# Side-chain swaps in a minibinder against a Streptomyces bacteriocin

The target was a lactococcin 972 family bacteriocin from Streptomyces.

Target sequence: MKRTAALVTATAVLTLGTGLTTPAFASTAAITTVRYGSTEAQLDNNPGNGAASWIWVWNPVKPAAVDYEDYNGNVHRLYVDAGHAATTQPPVDIWRIRACQYETNGIGYYFCGNWS

Starting binder: DEEFERTKREFDALAIALYDLFLEAAENGDLEALEKVVRSKGSEISSVELDEEDGYYYLTVENKKGQSLILRRRPRNQ

Structure prediction before any mutation:
Amino acid sequence: MKRTAALVTATAVLTLGTGLTTPAFASTAAITTVRYGSTEAQLDNNPGNGAASWIWVWNPVKPAAVDYEDYNGNVHRLYVDAGHAATTQPPVDIWRIRACQYETNGIGYYFCGNWS
Amino acid sequence: DEEFERTKREFDALAIALYDLFLEAAENGDLEALEKVVRSKGSEISSVELDEEDGYYYLTVENKKGQSLILRRRPRNQ
């Protein structure tokens, strides 16, 4: 089966709790946020933990995903189940993201909105 | 957003048209019928990619505006 180098799927990490805090007081300066439907996704290319980048995606009601593209043109994807959030720390800088939501009008598929 | 809603309806229709063709392409390597349907959308489609991950097949179809659909199906033998 052909697998393009442009798509990498990350395992979803289910983390939800009342104690989940983004570094909210630092998040407004460097964070790109995109939304489509009920999906919210974020990109931080300067996370405080030394990683090259940080990606987050959440949807309270539907399965979702975030696509993120590095500066070499490779597109990566992180999936998340409905009601959950997921995160990943790519080892490269990311220059844009898009939010995707699972749609059930007709057959099921993910639809992704515009790039950031 | 009338243009966005039109695009969404077109992708809904495309997803339906590709659903079975996608599985044939993934299982048998027969891309001809799938590519023909995708090409009927003309220059708006910028890429079509088939992938296999975590026991599923994925088809990603993207237009030049960066909007995309992603179909997911299980292999027939799982």
């Amino acid at each position: 089966m052909k697998r393009t180098a442009a798509l990498v799927t990350a395992t979803a990490v289910l983390t939800l709790g009342t104690g989940l805090t983004t570094p909210a007081f630092a998040s407004t300066a460097a964070i790109t946020t995109v939304r489509y439907g009920s999906t919210e996704a974020q990109l931080d290319n300067n996370p405080g933990n030394g990683a090259a980048s940080w990606i987050w995606v959440w949807n309270p009601v539907k399965p979702a995903a975030v696509d993120y593209e590095d500066y070499n043109g490779n597109v990566h994807r992180l999936y998340v189940d409905a009601g959950h959030a997921a995160t990943t720390q790519p080892p490269v800088d990311i220059w844009r993201i898009r939010a995707c939501q699972y749609e059930t009008n007709g057959i099921g598929y993910y639809f992704c909105g515009n790039w950031s | 957003d009338e243009e966005f809603e039109r695009t969404k309806r077109e992708f809904d229709a495309l997803a339906i048209a590709l659903y079975d063709l996608f599985l044939e392409a993934a299982e048998n390597g027969d891309l001809e019928a799938l590519e023909k349907v995708v090409r009927s959308k003309g220059s708006e489609i910028s890429s079509v990619e088939l992938d296999e991950e975590d026991g599923y097949y994925y088809l990603t179809v993207e237009n030049k505006k960066g909007q995309s659909l992603i179909l997911r199906r299980r292999p027939r033998n799982q």

Nothing was measured in the laboratory; every structure and outcome here is a computed prediction.

## Step 1: Glutamate in place of Lys8

Lys8, in the binder's first helix, lay against target Glu103 and Phe111 and hydrogen-bonded to Tyr109. With glutamate there, the prediction was that binding should weaken. No reliable pose emerged, perhaps because the new acid repelled target Glu103.

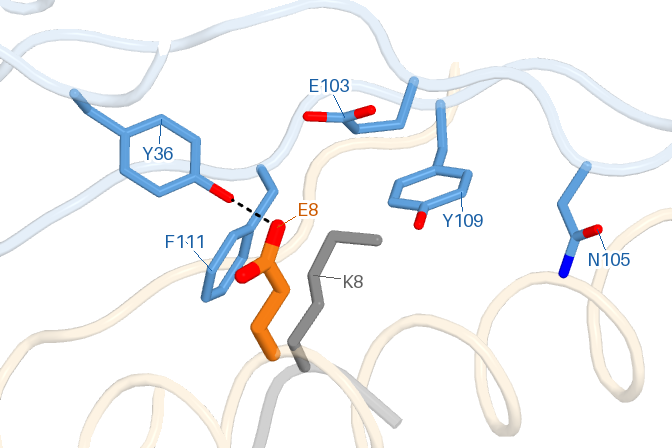
Glutamate (orange) in place of Lys8 (gray), with target Tyr36, Glu103, Asn105, Tyr109 and Phe111 in blue. Dashes in these pictures mark polar contacts in a single prediction; a bond that most other predictions lack is treated as absent in the text.

## Step 2: Leucine in place of Ile70

Ile70, in the binder's third strand, touched target Arg77, Tyr110 and Cys112, pairing backbones with Tyr110. With leucine, the modelled binder appeared to bind less tightly. Its placement became uncertain; isoleucine's β-branching may have steadied the strand.

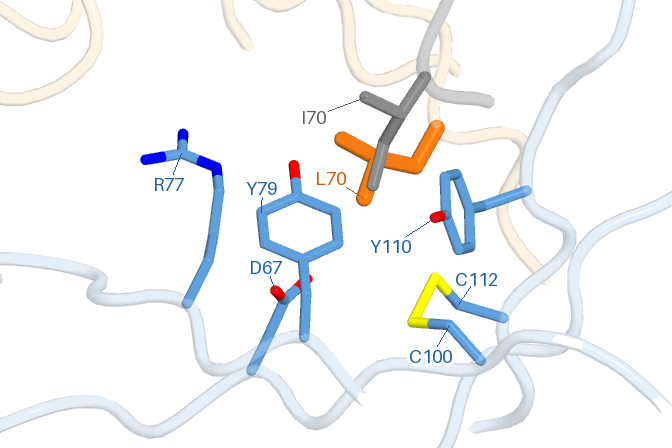
Leucine in place of Ile70, near target Arg77, Tyr110 and Cys112.

## Step 3: Histidine in place of Ile16

Ile16, in the binder's first helix, only grazed target Ile107. When histidine was introduced, predicted binding improved, and this variant became the working design. In a shifted pose, His16 met target Asn105 and Ile107 and hydrogen-bonded to the Asn105 backbone. A polar ring probably suited this loop better than a hydrocarbon.

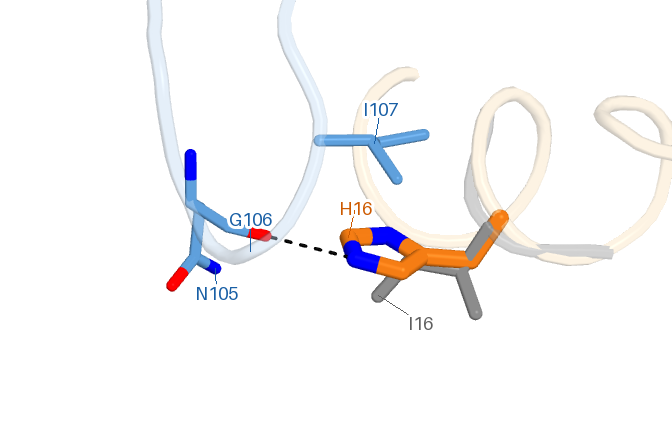
Histidine in place of Ile16, beside target Asn105, Gly106 and Ile107.

## Step 4: Glutamate in place of Gln67

Gln67, in the binder's third strand, touched target Phe111 and hydrogen-bonded to Asn114. Glutamate here was a probable large improvement in computed binding, and it joined His16 in the working design. The pose shifted, and Glu67 rested against target Tyr36 and hydrogen-bonded to it. The carboxylate was plausibly a stronger acceptor for the phenolic hydroxyl than the amide.

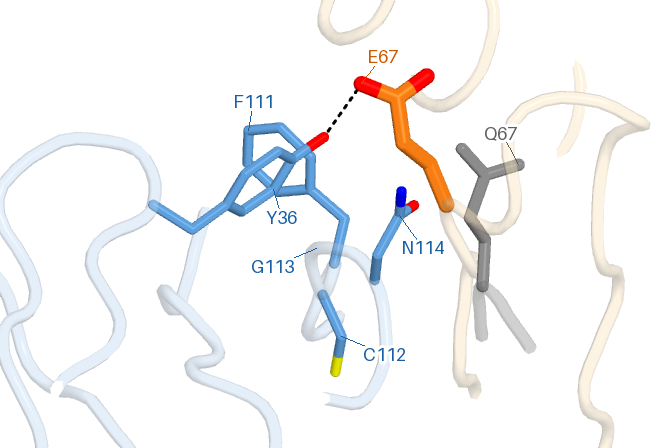
Glutamate in place of Gln67, with target Tyr36, Phe111 and Asn114.

## Step 5: Arginine in place of Ser68

Binder Ser68, next along the strand, hydrogen-bonded to target Arg98 and paired backbones with Cys112. With arginine applied, binding was expected to weaken sharply. The backbone pairing survived a shift in pose, and Arg68 reached target Leu14 but also lay against Arg98, where like charges probably repelled.

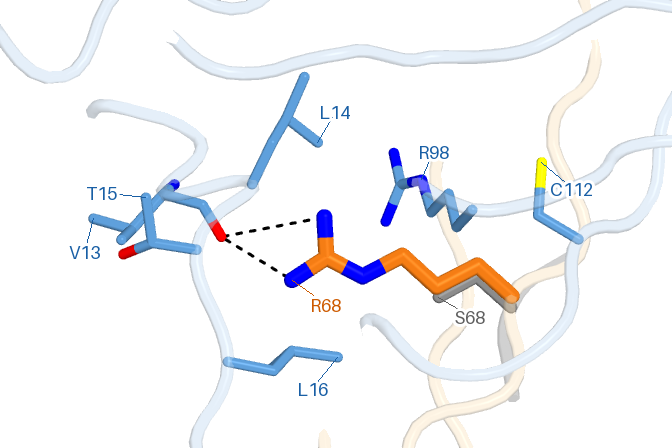
Arginine in place of Ser68, near target Leu14 and Arg98, with the old binder overlaid on the new pose.

## Step 6: Lysine in place of Leu69

Leu69, in the same binder strand, rested on target Tyr109. With lysine, the modelled binder appeared to bind far less tightly. No dependable pose was found, possibly reflecting the cost of burying a charge at a nonpolar contact.

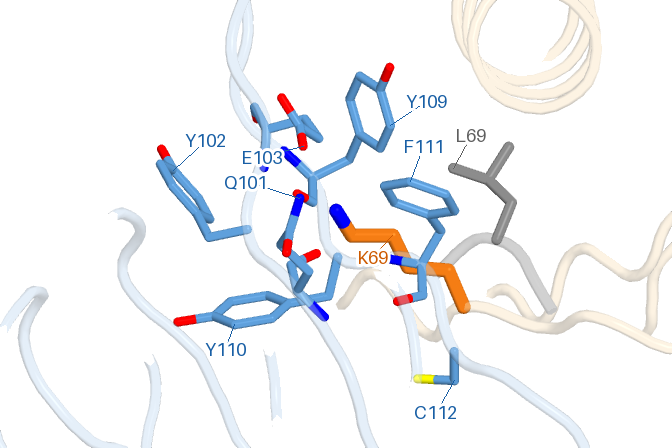
Lysine in place of Leu69, laid onto the earlier pose near target Tyr109 and Phe111.

## Step 7: Asparagine in place of Ser68

Binder Ser68 still held its bonds to target Arg98 and Cys112. When asparagine entered the working design, predicted binding weakened. The backbone bond to Cys112 remained but the bond to Arg98 disappeared, suggesting that the small hydroxyl was better placed than an amide.

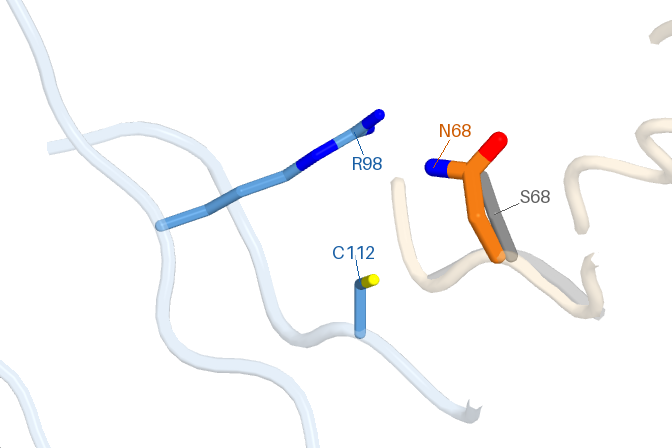
Asparagine in place of Ser68, near target Arg98 and Cys112, with the old binder overlaid on the new pose.

## Step 8: Methionine in place of Ile70

Binder Ile70 now touched target Cys112 and paired backbones with Tyr110. Methionine was a probable impairment to computed binding. It kept the backbone bond but lost the Cys112 contact. Like leucine, it lacked the β-branched shape that this position seemed to prefer.

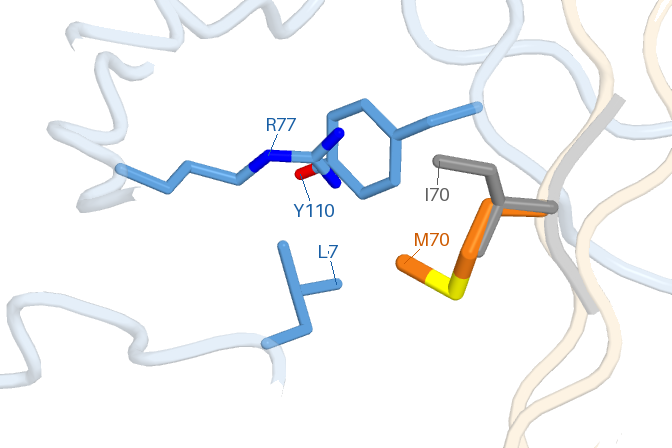
Methionine in place of Ile70, near target Arg77 and Tyr110, with the old binder overlaid on the new pose.

## Step 9: Tryptophan in place of Ala15

Ala15, in the binder's first helix, sat against target Tyr109. With tryptophan applied, binding was expected to weaken greatly. The complex had no well-defined pose; the indole was probably too bulky for the space.

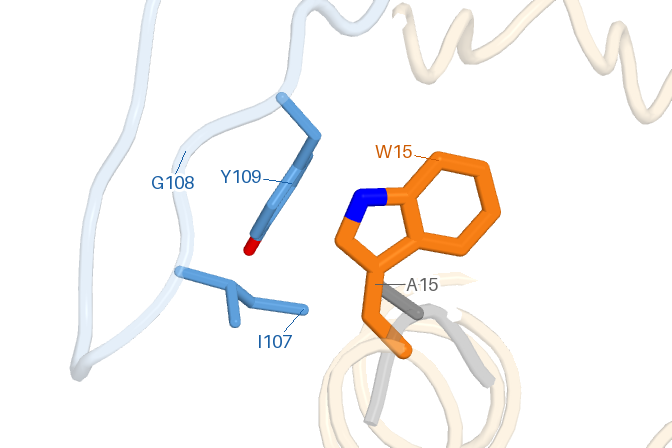
Tryptophan in place of Ala15, laid onto the earlier pose near target Ile107, Gly108 and Tyr109.

## Step 10: Aspartate in place of Glu67

Binder Glu67 touched and hydrogen-bonded to target Tyr36. With aspartate, the modelled binder appeared to hold less tightly. Asp67 still touched the tyrosine but lost the hydrogen bond, so reach apparently mattered even with charge preserved.

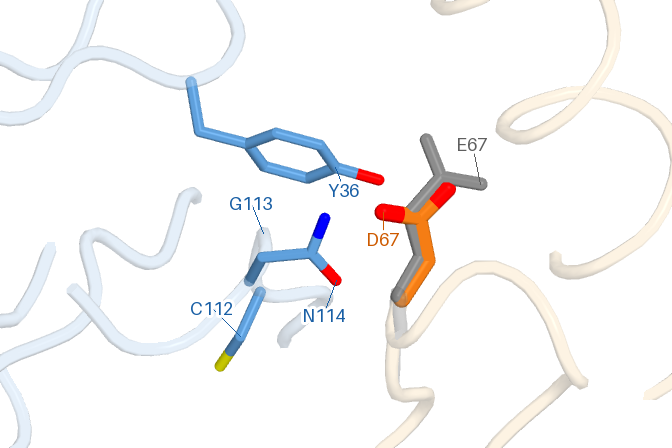
Aspartate in place of Glu67, with target Tyr36 and Asn114.

## Step 11: Leucine in place of Glu67

This swap removed the binder's carboxylate beside target Tyr36 altogether. When leucine entered the working design, predicted binding was much weakened. The pose moved, and Leu67 lay against target Asn114 instead. New contacts elsewhere apparently could not offset the losses, including the Glu67 hydrogen bond.

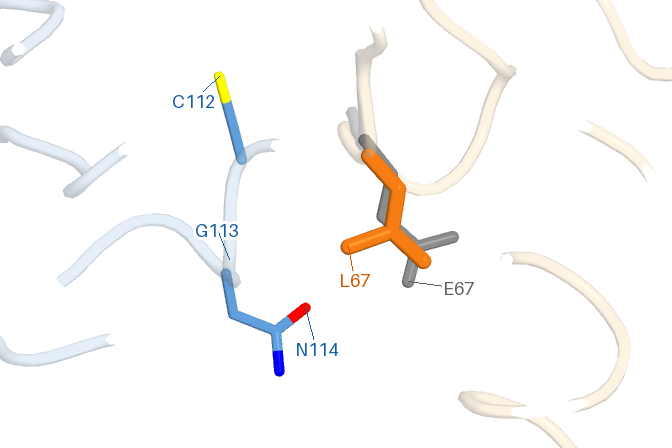
Leucine in place of Glu67, near target Asn114, with the old binder overlaid on the new pose.

## Step 12: Glutamate in place of Leu69

Binder Leu69 offered target Tyr109 a nonpolar surface. Glutamate was a probable severe impairment to computed binding. As with lysine, no trustworthy pose resulted, suggesting that the site disfavored charge of either sign.

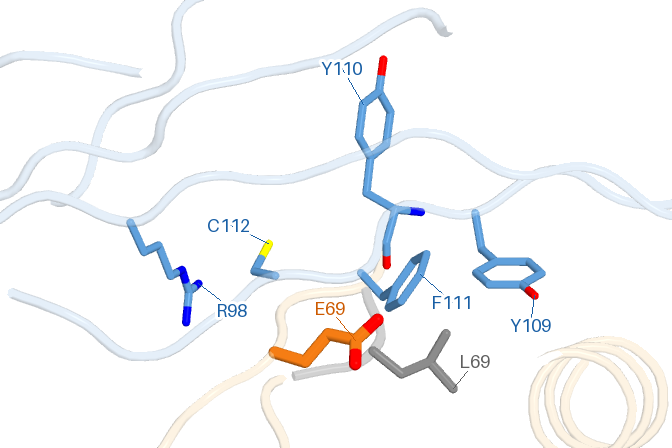
Glutamate in place of Leu69, laid onto the earlier pose near target Tyr109 and Phe111.

## Step 13: Leucine in place of Phe4

Phe4, early in the binder's first helix, nestled against target Tyr36, Gly37 and Phe111. With leucine applied, binding was expected to weaken markedly. Leu4 kept both aromatic neighbors but lost Gly37, and in the shifted pose binder Glu67 left target Tyr36. The phenyl ring may have helped to align this patch.

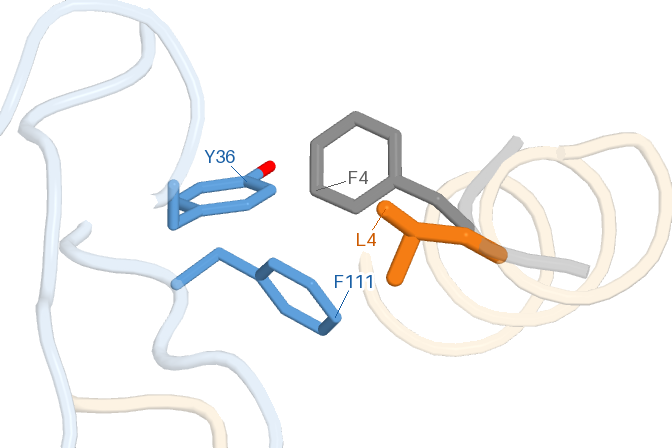
Leucine in place of Phe4, near target Tyr36 and Phe111, with the old binder overlaid on the new pose.

## Step 14: Glutamate in place of Thr7

Binder Thr7, a helical turn further on, scarcely reached target Tyr36. With glutamate, the modelled binder appeared to bind less tightly. Glu7 gained a hydrogen bond to Tyr36 while binder Glu67 lost its own, so the acids probably competed for one hydroxyl.

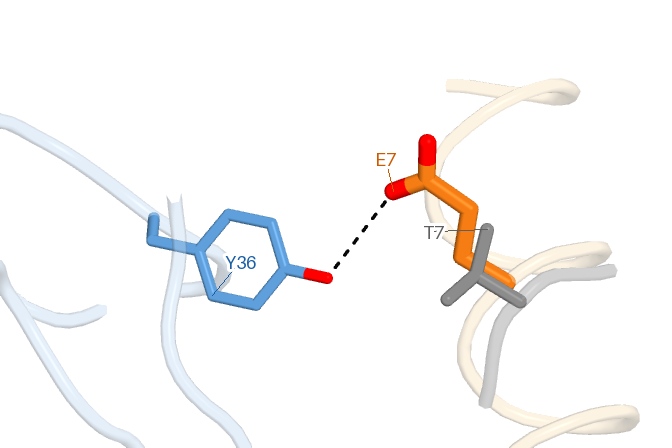
Glutamate in place of Thr7, beside target Tyr36.

## Step 15: Alanine in place of Lys65

Lys65, in a binder loop, hydrogen-bonded through its backbone to target Asn114. When alanine was introduced, predicted binding was essentially unchanged, and the working design kept lysine. The bond persisted, presumably because it needed no particular side chain.

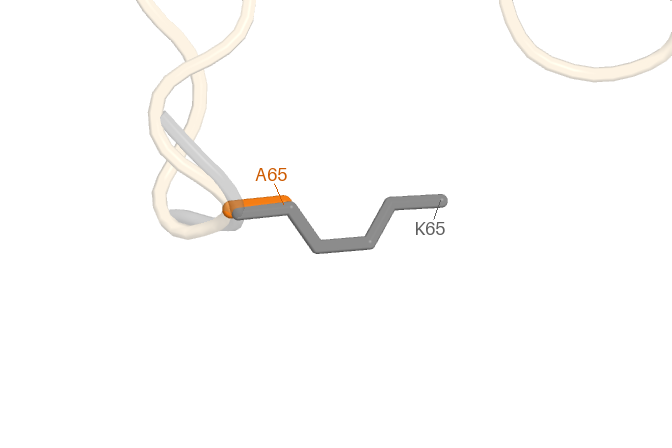
Alanine in place of Lys65, with no target residue near enough to draw.

## Step 16: Methionine in place of Phe4

Binder Phe4 spanned target Tyr36, Gly37 and Phe111. Methionine was a probable large impairment to computed binding. Met4 retained only Phe111, and binder Lys8 lost its salt bridge with target Glu103. Together with the leucine result, this pointed to a need for a broad, flat ring.

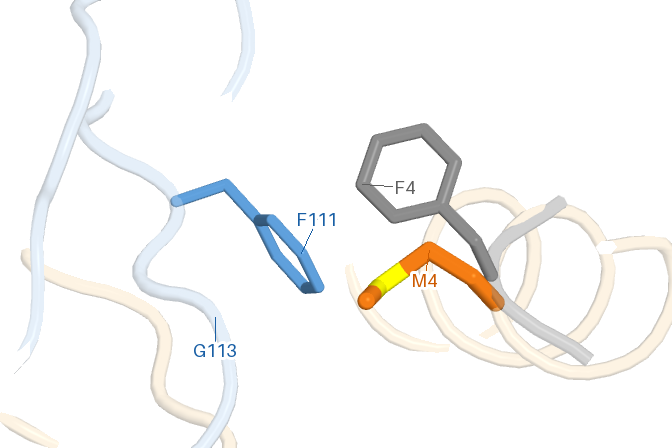
Methionine in place of Phe4, near target Phe111 and Gly113, with the old binder overlaid on the new pose.

## Step 17: Leucine in place of Tyr19

Tyr19, in the binder's first helix, leaned on target Ile107. With leucine applied, binding was expected to weaken steeply. Leu19 still touched Ile107, and the contacts did not explain so large a loss.

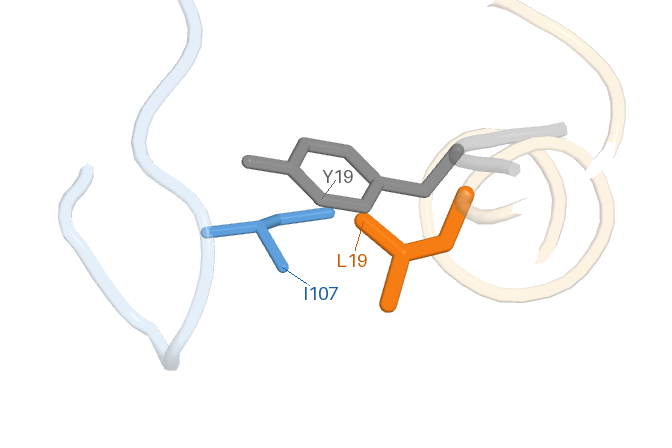
Leucine in place of Tyr19, near target Ile107, with the old binder overlaid on the new pose.

## The resulting design and what the target wants

The best design carried histidine in place of Ile16 and glutamate in place of Gln67. It was predicted to bind far better than the starting binder, through a confidently modelled interface.

Final binder: DEEFERTKREFDALAHALYDLFLEAAENGDLEALEKVVRSKGSEISSVELDEEDGYYYLTVENKKGESLILRRRPRNQ

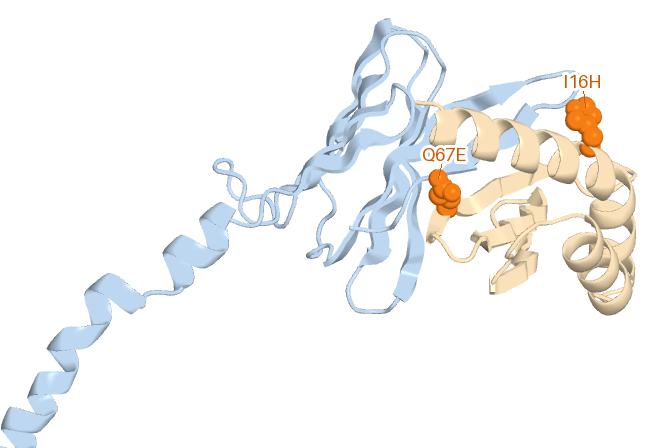
The final complex, with the target pale blue, the binder pale orange and the changed side chains, His16 and Glu67, as orange spheres.

The predictions favored a binder that laid a helix across target Tyr109 and Phe111 and paired a strand with the backbone of Tyr110 and Cys112. On the helix, they preferred phenylalanine at position 4, lysine at 8 near target Glu103, a small residue at 15, histidine at 16 for the target's Asn105 loop, and tyrosine at 19. Binder Phe11, Asp12 and Leu71 also lined the interface but were never varied.

On the strand, they favored glutamate at 67, long enough to bond to target Tyr36, serine at 68 for target Arg98, nonpolar leucine at 69 and β-branched isoleucine at 70. They argued against like charges facing target Glu103 or Arg98, any charge at binder position 69, bulk at 15, aliphatic replacements for the rings at 4 and 19, and a second acid competing for target Tyr36.